# Interface substitutions in a nanobody designed against RelE

The target was the bacterial addiction module toxin RelE.

Target sequence: MTWSVTLAWKVELTDTAKKQLAKLDKTQAQRITKYLRRVMMLEDPRDAGKALTGNFRTYWRYRVGDYRVICELRDDELVIVAVMIGHRSEVYE

Starting nanobody (VHH), numbered sequentially along the chain: QVQLQESGGGLVQPGGSLRLSCAASGFTFRYYTMNWVRQAPGEGREWVSSISSYGDRIYYADSVKGRFTIARDNVKNTLYLLMDSLKSDDTAVYYCARGVGIRRGRVYGASSWGQGTQVTVSS

This is the structural model for those sequences.
């Protein structure tokens, strides 16, 4: 008989991402924050967004309107770390 | 379909060594933290070790620190456990697990498990 243990994902922002989020107008910052709350409720946050691959390190990119949120997904800690938030014109894809 | 196939178990004397392998397919291996978990007879599953997608975060249970080494090969989609200085207490079925939060006790949903490989440490 197996019991499931459910642990919620947490979102953390790096100092860089916090500064980037703080520079946005209130409406855009709220849209990004709301989107990330939805991602943290997923069983696997990789079900949304897209891998940034082709280098040795894989990040996960989420799209929120004209903005991109670049995250490291730490399965071992159940943490989504937003490492960069920027306008698509400043983040080449 | 996620598939995990463990191998390399066997019978070994105390103080001996074994190398376990886990071949992975059916998912993009390099995206996920991978784990070793073991189950001794009559006991629940015990987390042993985890390795992050790039291998830059590595964790061990206190009971195996200094004796076991976890590694991964993202080209061959293979997870390894090098076990040295084996003790009778290490006797268990060892499972490879693709896991979201296994180190933190999450055991359902995105987690997937292999069939296990038996390690027996006996005189």
């Amino acid at each position: 008989m197996t019991w499931s243990v459910t642990l919620a994902w947490k979102v953390e922002l790096t100092d860089t991402a916090k500064k980037q989020l703080a520079k946005l107008d209130k409406t855009q910052a709220q849209r990004i924050t709301k989107y990330l709350r939805r991602v943290m409720m997923l069983e696997d946050p990789r079900d949304a967004g897209k891998a940034l691959t082709g280098n040795f390190r894989t990040y996960w990119r989420y799209r929120v309107g004209d903005y991109r949120v670049i995250c490291e997904l730490r399965d071992d800690e159940l943490v989504i770390v937003a490492v960069m938030i920027g306008h698509r014109s400043e983040v080449y894809e | 379909q996620v598939q995990l196939q463990e191998s390399g178990g066997g019978l070994v004397q105390p103080g001996g060594s074994l190398r376990l392998s886990c071949a992975a397919s059916g998912f993009t291996f390099r995206y996920y933290t991978m784990n070793w978990v073991r189950q001794a007879p009559g006991e629940g599953r015990e987390w042993v070790s985890s390795i992050s997608s790039y291998g830059d975060r590595i964790y061990y249970a206190d009971s195996v620190k200094g004796r076991f080494t976890i590694a991964r090969d993202n080209v061959k989609n293979t997870l390894y456990l090098l076990m040295d200085s084996l003790k009778s207490d290490d006797t268990a079925v060892y499972y490879c697990a693709r896991g979201v939060g296994i180190r933190r006790g999450r055991v359902y949903g995105a987690s997937s498990w292999g069939q296990g490989t038996q390690v027996t440490v006996s005189s």

All structures and binding outcomes described here were predicted by computation, and none was measured experimentally.

## Trial 1. R104K and Y108S

In the binder's CDR3, R104 formed a salt bridge with target E77, and Y108 lay against target E43. For R104K with Y108S, predicted binding was higher, and the pair entered the baseline.

K104 rested against target E77 and L78, while S108 hydrogen-bonded to E43. Binder framework residues R45 and W47 also gained contacts with target W3 and M1, respectively. The broader interface may explain the gain, although neither substitution was tested alone.

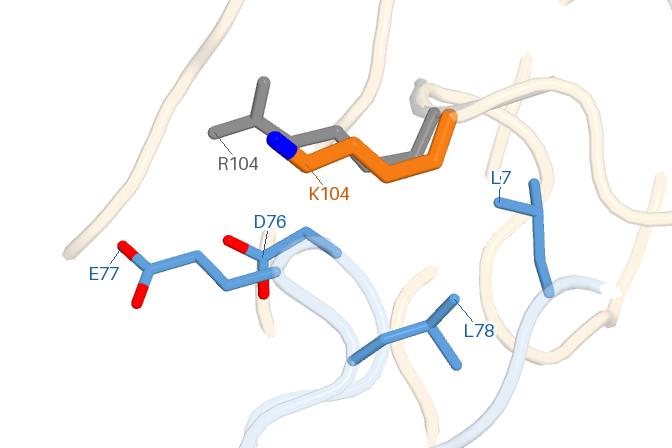
R104K near target L7, D76, E77 and L78, with the old side chain gray, the new one orange and target residues blue. The close-ups each come from a single predicted structure, whose polar contacts are dashed; a bond that most other predictions lack is treated as absent in the text.

## Trial 2. T33D and R106S

Binder T33, in CDR1, hydrogen-bonded to target D75 and D76. R106, in CDR3, bonded to the backbone of target L7 and E43 and contacted L78. The prediction for T33D with R106S was far worse, and the baseline was kept.

D33 made backbone hydrogen bonds but brought its negative charge close to target D75 and D76, while S106 only grazed L7. Charge repulsion and the loss of arginine's reach probably both contributed.

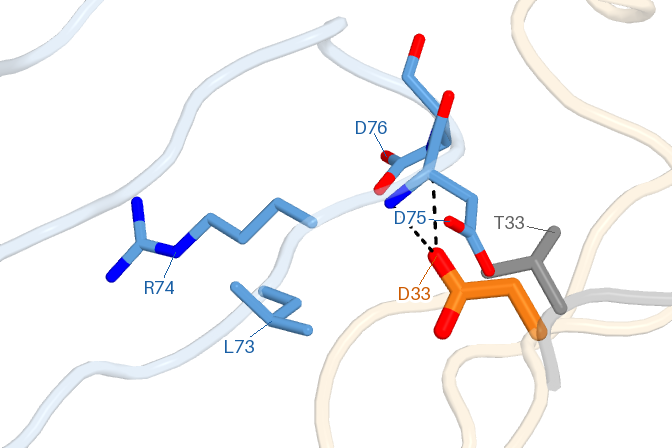
T33D beside target L73, R74, D75 and D76.

## Trial 3. Y32F and D56E

Binder Y32 hydrogen-bonded to target D44 and leaned on R46. D56, in CDR2, formed a salt bridge with target R57, close to the acidic E72. The predicted outcome of Y32F with D56E was a large loss of affinity, and neither was retained.

The complex could not be modelled reliably. Removing the tyrosine hydroxyl or lengthening the acidic side chain may have disrupted these polar contacts.

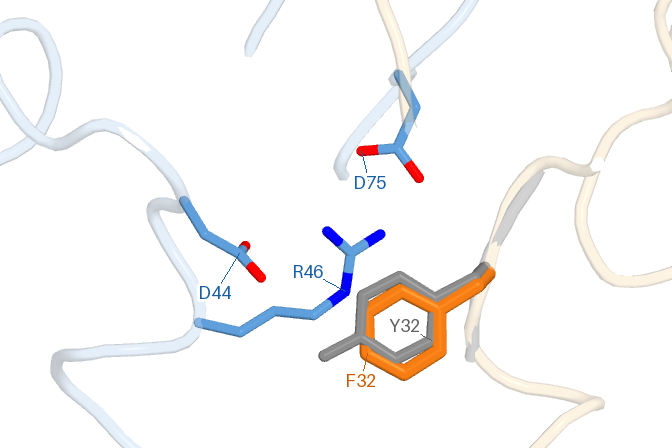
Y32F overlaid on the baseline pose, with target D44, R46 and D75.

## Trial 4. D56L and R103S

Binder D56 paired with target R57, and R103 in CDR3 hydrogen-bonded to the backbone of target D76. When D56L and R103S were introduced, the predicted complex was much weaker, so the baseline stood.

No dependable binding geometry emerged. Leucine cannot form a salt bridge and serine is much shorter than arginine, so either change could have been responsible.

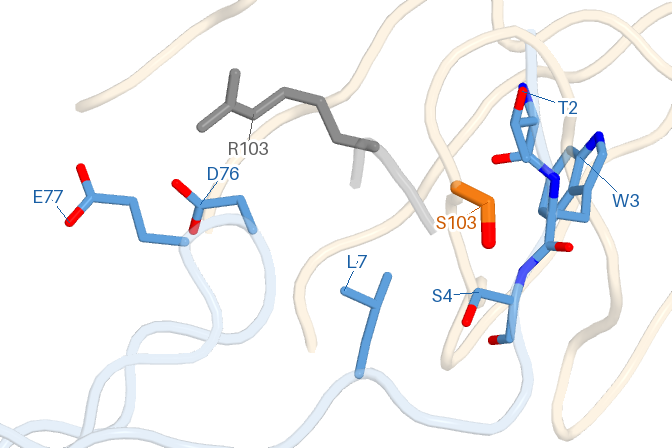
R103S overlaid on the baseline pose, near target W3, S4, D76 and E77.

## Trial 5. Y32Q and I102V

Binder Y32 engaged target D44 and R46, while I102 in CDR3 touched target W3. Swapping in Y32Q and I102V was predicted to leave a far weaker binder, and both were discarded.

The variant's placement was uncertain. It may have suffered from losing the aromatic ring beside target R46 or some hydrophobic surface beside W3.

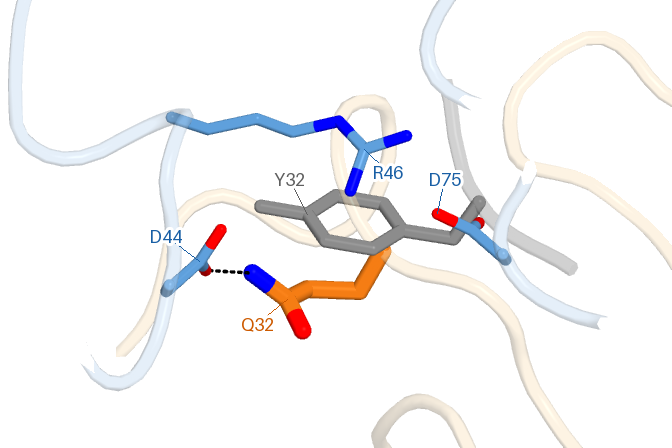
Y32Q with target D44, R46 and D75.

## Trial 6. I102V and R106H

Binder I102 lay against target W3, and binder R106 reached target L7, E43 and L78. For I102V with R106H, computed binding was much lower, leaving the baseline unchanged.

V102 made no persistent contact. H106 bonded to the backbone of target V5 and touched V5 and L7, but no longer reached E43 or L78. Framework contacts also thinned, suggesting that the shorter side chains altered how the binder sat.

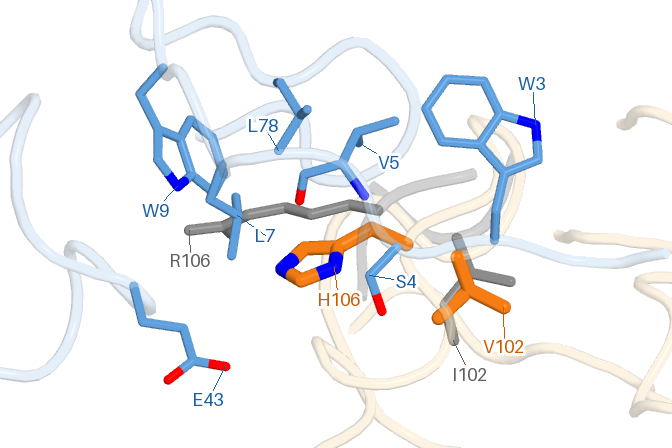
R106H and I102V among target W3, V5, L7, E43 and L78.

## Trial 7. R57T and G109R

Binder R57, in CDR2, formed salt bridges with target E72 and D76, despite lying near target R57 and R74. The backbone of binder G109 bonded to target E43. R57T with G109R was predicted to be far worse and was not adopted.

No reliable arrangement was found. Losing the salt bridges may have outweighed any relief of repulsion, or a bulky replacement for glycine may have distorted CDR3.

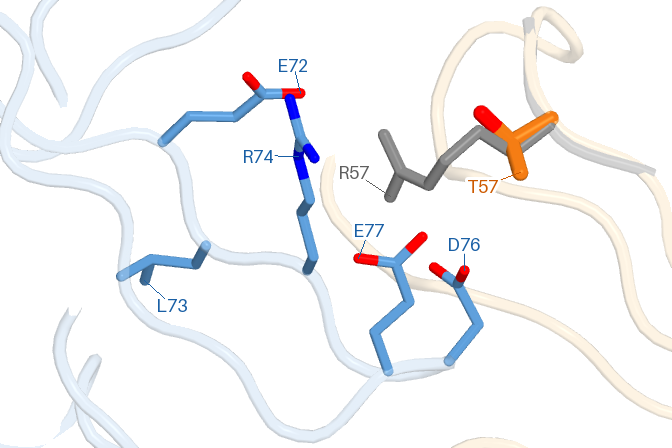
R57T overlaid on the baseline pose, with target E72, R74, D76 and E77.

## Trial 8. D56Q and V100I

Binder D56 paired with target R57, and V100 in CDR3 contacted target W9. A large loss of affinity was predicted for D56Q with V100I, and the baseline was retained.

The model was too uncertain to assign contacts. Neutralizing position 56 would remove its salt bridge, but an effect of the larger isoleucine could not be excluded.

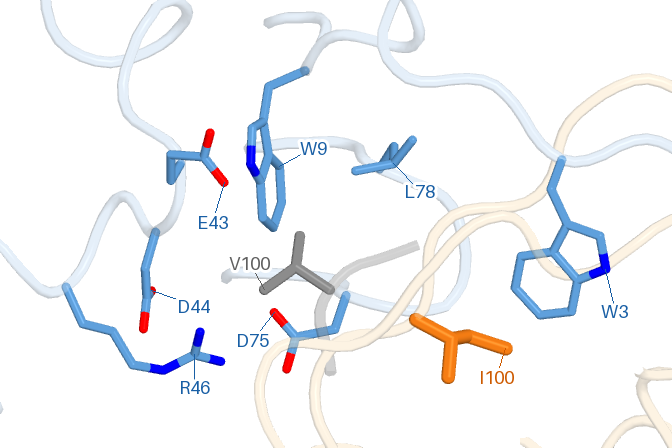
V100I overlaid on the baseline pose, near target W9, D44, D75 and L78.

## Trial 9. I102P and R106L

Binder I102 touched target W3, while binder R106 bonded to the backbone of target L7 and E43. With I102P and R106L introduced, the modelled complex was far weaker, and the pair was dropped.

Neither new residue held a consistent contact, and the framework lost its hydrogen bond to target W3 and its contact with M1. Leucine's side chain cannot donate hydrogen bonds, and proline may also have reshaped the loop.

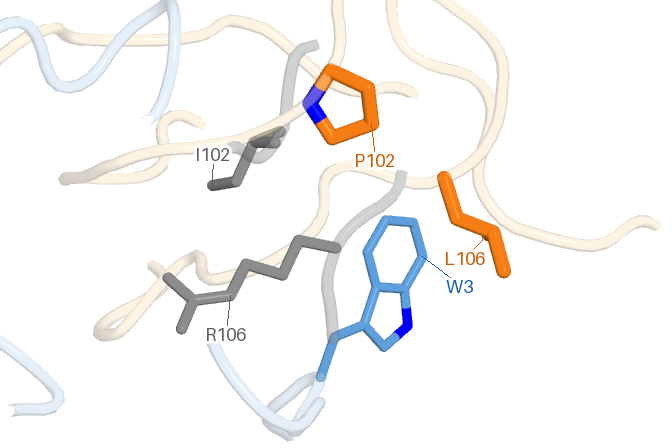
R106L and I102P with target W3, the baseline binder overlaid on the new pose.

## Trial 10. Y32Q and V107A

Binder Y32 contacted target D44 and R46. V107, in CDR3, lay along target W3, S4 and V5, pairing backbone to backbone with S4. Swapping in Y32Q and V107A gave a much weaker predicted binder, so the baseline remained.

The binding mode was unresolved. Alanine could in principle keep the backbone bond, but would probably cover less of this segment, adding to any cost of removing Y32.

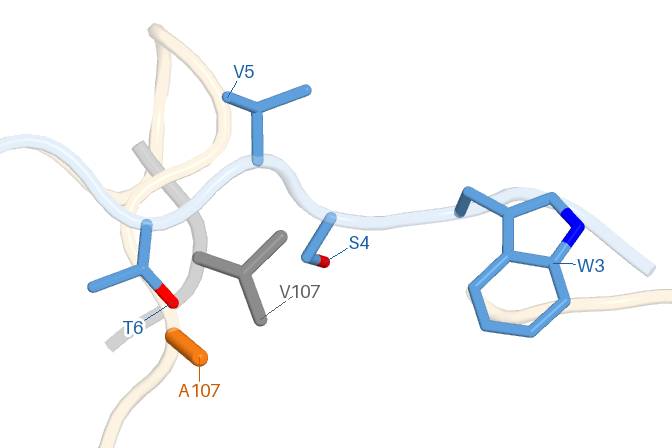
V107A alongside target W3, S4, V5 and T6.

## Trial 11. Y59M and R106G

Binder Y59, in CDR2, hydrogen-bonded to target D76 and E77, and binder R106 spanned target L7, E43 and L78. For Y59M with R106G, expected binding was far lower, and neither was carried forward.

The variant could not be placed with confidence. Both substitutions removed hydrogen-bond donors, a plausible cause, and glycine may have loosened CDR3.

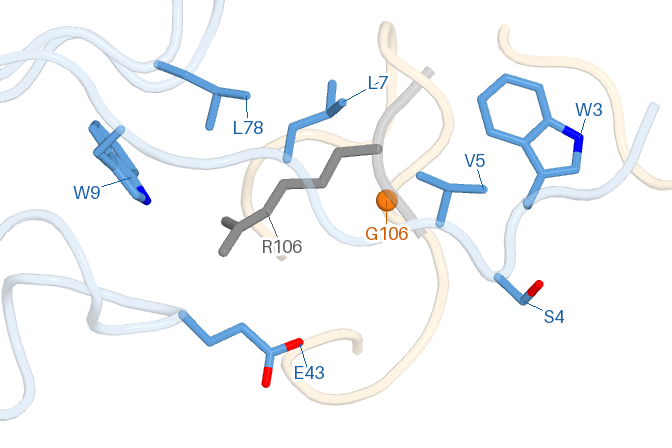
R106G near target L7, W9, E43 and L78.

## Trial 12. R57Y and S108K

Binder R57 paired with target E72 and D76, and binder S108 hydrogen-bonded to target E43. The computed result for R57Y with S108K was far worse, and the baseline held.

Lysine might have paired with target E43, but no trustworthy structure was available to check. As in trial 7, removing the positive charge at binder position 57 was a possible cause.

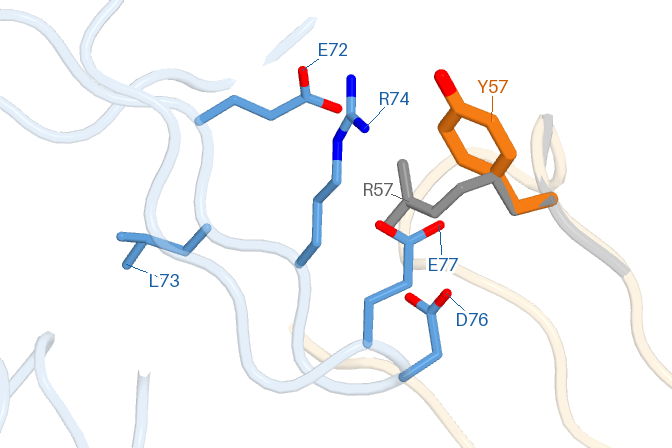
R57Y overlaid on the baseline pose, with target E72, R74, D76 and E77.

## Trial 13. Y32R and R106L

Binder Y32 sat against target R46 and bonded to D44, while binder R106 bonded to the target backbone. The predicted outcome of Y32R with R106L was a steep loss of affinity, and both were set aside.

New contacts could not be assigned reliably. Binder R32 may have been repelled by target R46, and L106 lacked the donors for the backbone bonds.

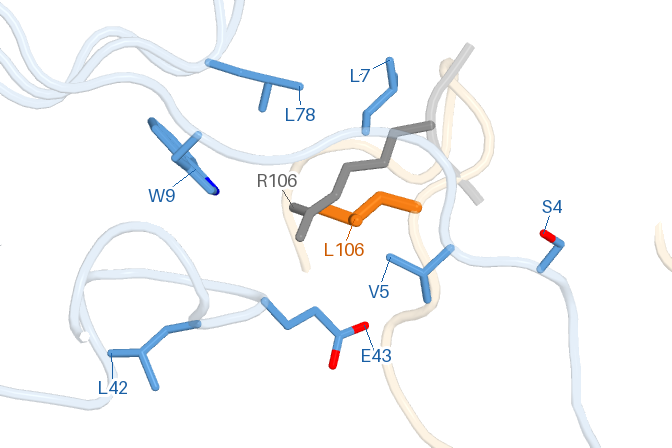
R106L near target V5, L7, E43 and L78.

## Trial 14. Y54N and S111L

Binder Y54, in CDR2, covered target F56, R57 and T58 and hydrogen-bonded to T58. S111, in CDR3, had no stable contact. When Y54N and S111L were introduced, the complex was predicted to be much weaker, and the baseline was kept.

N54 only brushed target F56 and R57. L111 reached target E43 and D44, but binder S108 and G109 lost their hydrogen bonds to E43. The added leucine contacts apparently did not compensate for the missing ring and bonds.

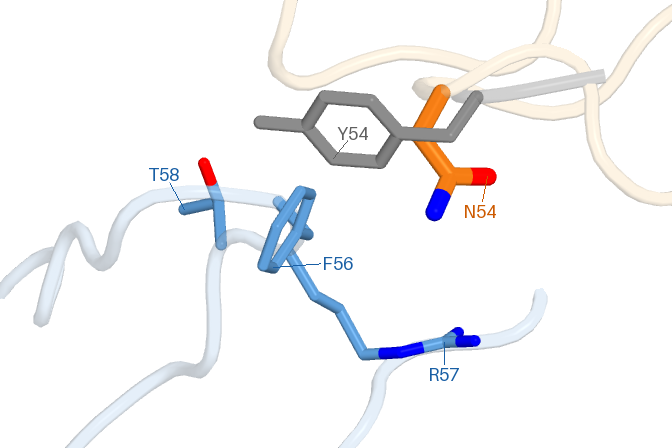
Y54N beside target F56, R57 and T58.

## Trial 15. R106L and A110S

Binder R106 engaged target L7, E43 and L78, whereas binder A110 scarcely met E43. Swapping in R106L and A110S was predicted to weaken binding greatly, so neither was kept.

S110 gained a hydrogen bond to target E43, but L106 retained only the L78 contact, and the framework's hold on target M1 and W3 diminished. These losses probably outweighed the new bond.

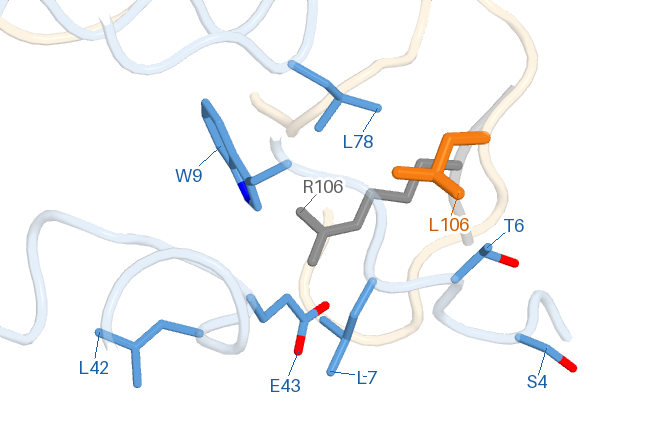
R106L among target L7, W9, L42, E43 and L78.

## Trial 16. Y31W and V100W

Binder Y31, in CDR1, lay against target A51, T58 and W60, with a backbone hydrogen bond to R46. Binder V100 touched target W9. For Y31W with V100W, predicted binding was higher, and this variant became the baseline.

W31 kept the tyrosine's contacts and also pressed against target R46. W100 contacted target W9, D44 and D75 and hydrogen-bonded to D75. Binder R103 gained a salt bridge with target D76, although binder Y59 lost its hydrogen bond there. The larger rings likely filled the interface more completely, but their contributions were not separated.

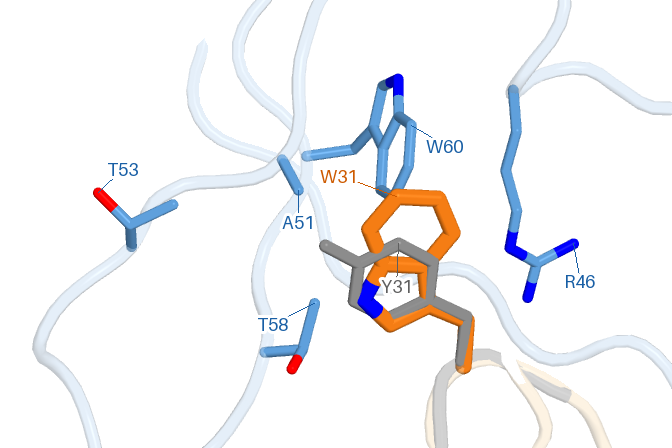
Y31W with target R46, A51, T53, T58 and W60.

## Trial 17. G99N and W100K

Binder G99 lightly touched target D75, and binder W100 engaged target W9, D44 and D75. The prediction for G99N with W100K was far worse, and the baseline stood.

N99 found no lasting contact. K100 still touched target W9 and D75 but lost the D44 contact and the hydrogen bond, and binder G101 lost its backbone pairing with D75. The loop may have shifted, and adding a positive charge near these acids did not make up for the losses.

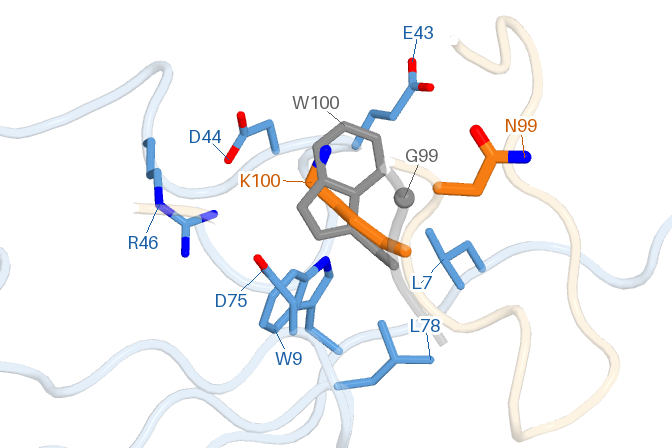
W100K and G99N near target W9, D44, R46 and D75.

## Final design and target preferences

The best design came from trial 16 and carried Y31W, V100W, R104K and Y108S. It was predicted to bind far better than the starting nanobody, with a confidently modelled interface.

Final sequence: QVQLQESGGGLVQPGGSLRLSCAASGFTFRWYTMNWVRQAPGEGREWVSSISSYGDRIYYADSVKGRFTIARDNVKNTLYLLMDSLKSDDTAVYYCARGWGIRKGRVSGASSWGQGTQVTVSS

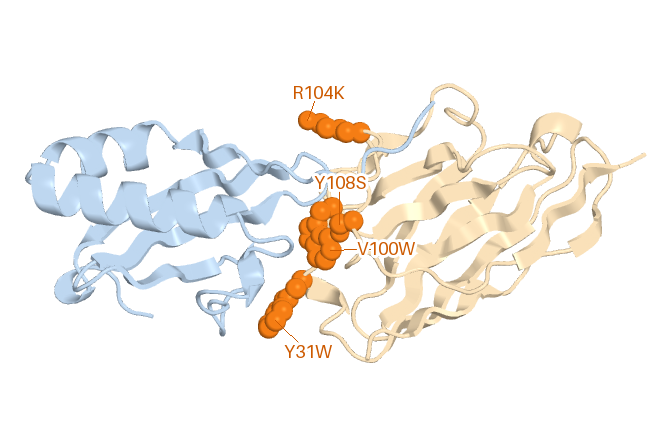
The final complex, with the target pale blue, the binder pale orange and side chains that differ from the start as orange spheres.

Because substitutions came in pairs, preferences at single positions are inferences. The predictions favored large aromatics on the binder: W31 against target R46 and W60, Y32 at D44 and R46, Y54 at T58, and W100 between W9 and D75.

They also favored complementary polar groups. Binder R57, Y59, R103 and K104 met the acidic target D76 and E77, binder D56 paired with target R57, and the small S108 bonded to target E43. Binder I102 and V107 supplied hydrophobic contact with target W3, alongside framework R45. Arginine remained favored at binder position 106, although its only clear contact in the final model was with target L78.

The predictions argued against placing an acid beside target D75 and D76, shrinking the aromatic or hydrophobic contact residues of the final design, or replacing binder Y32, D56, R57 or R106. Even conservative changes such as Y32F and D56E, made together, carried a large predicted cost.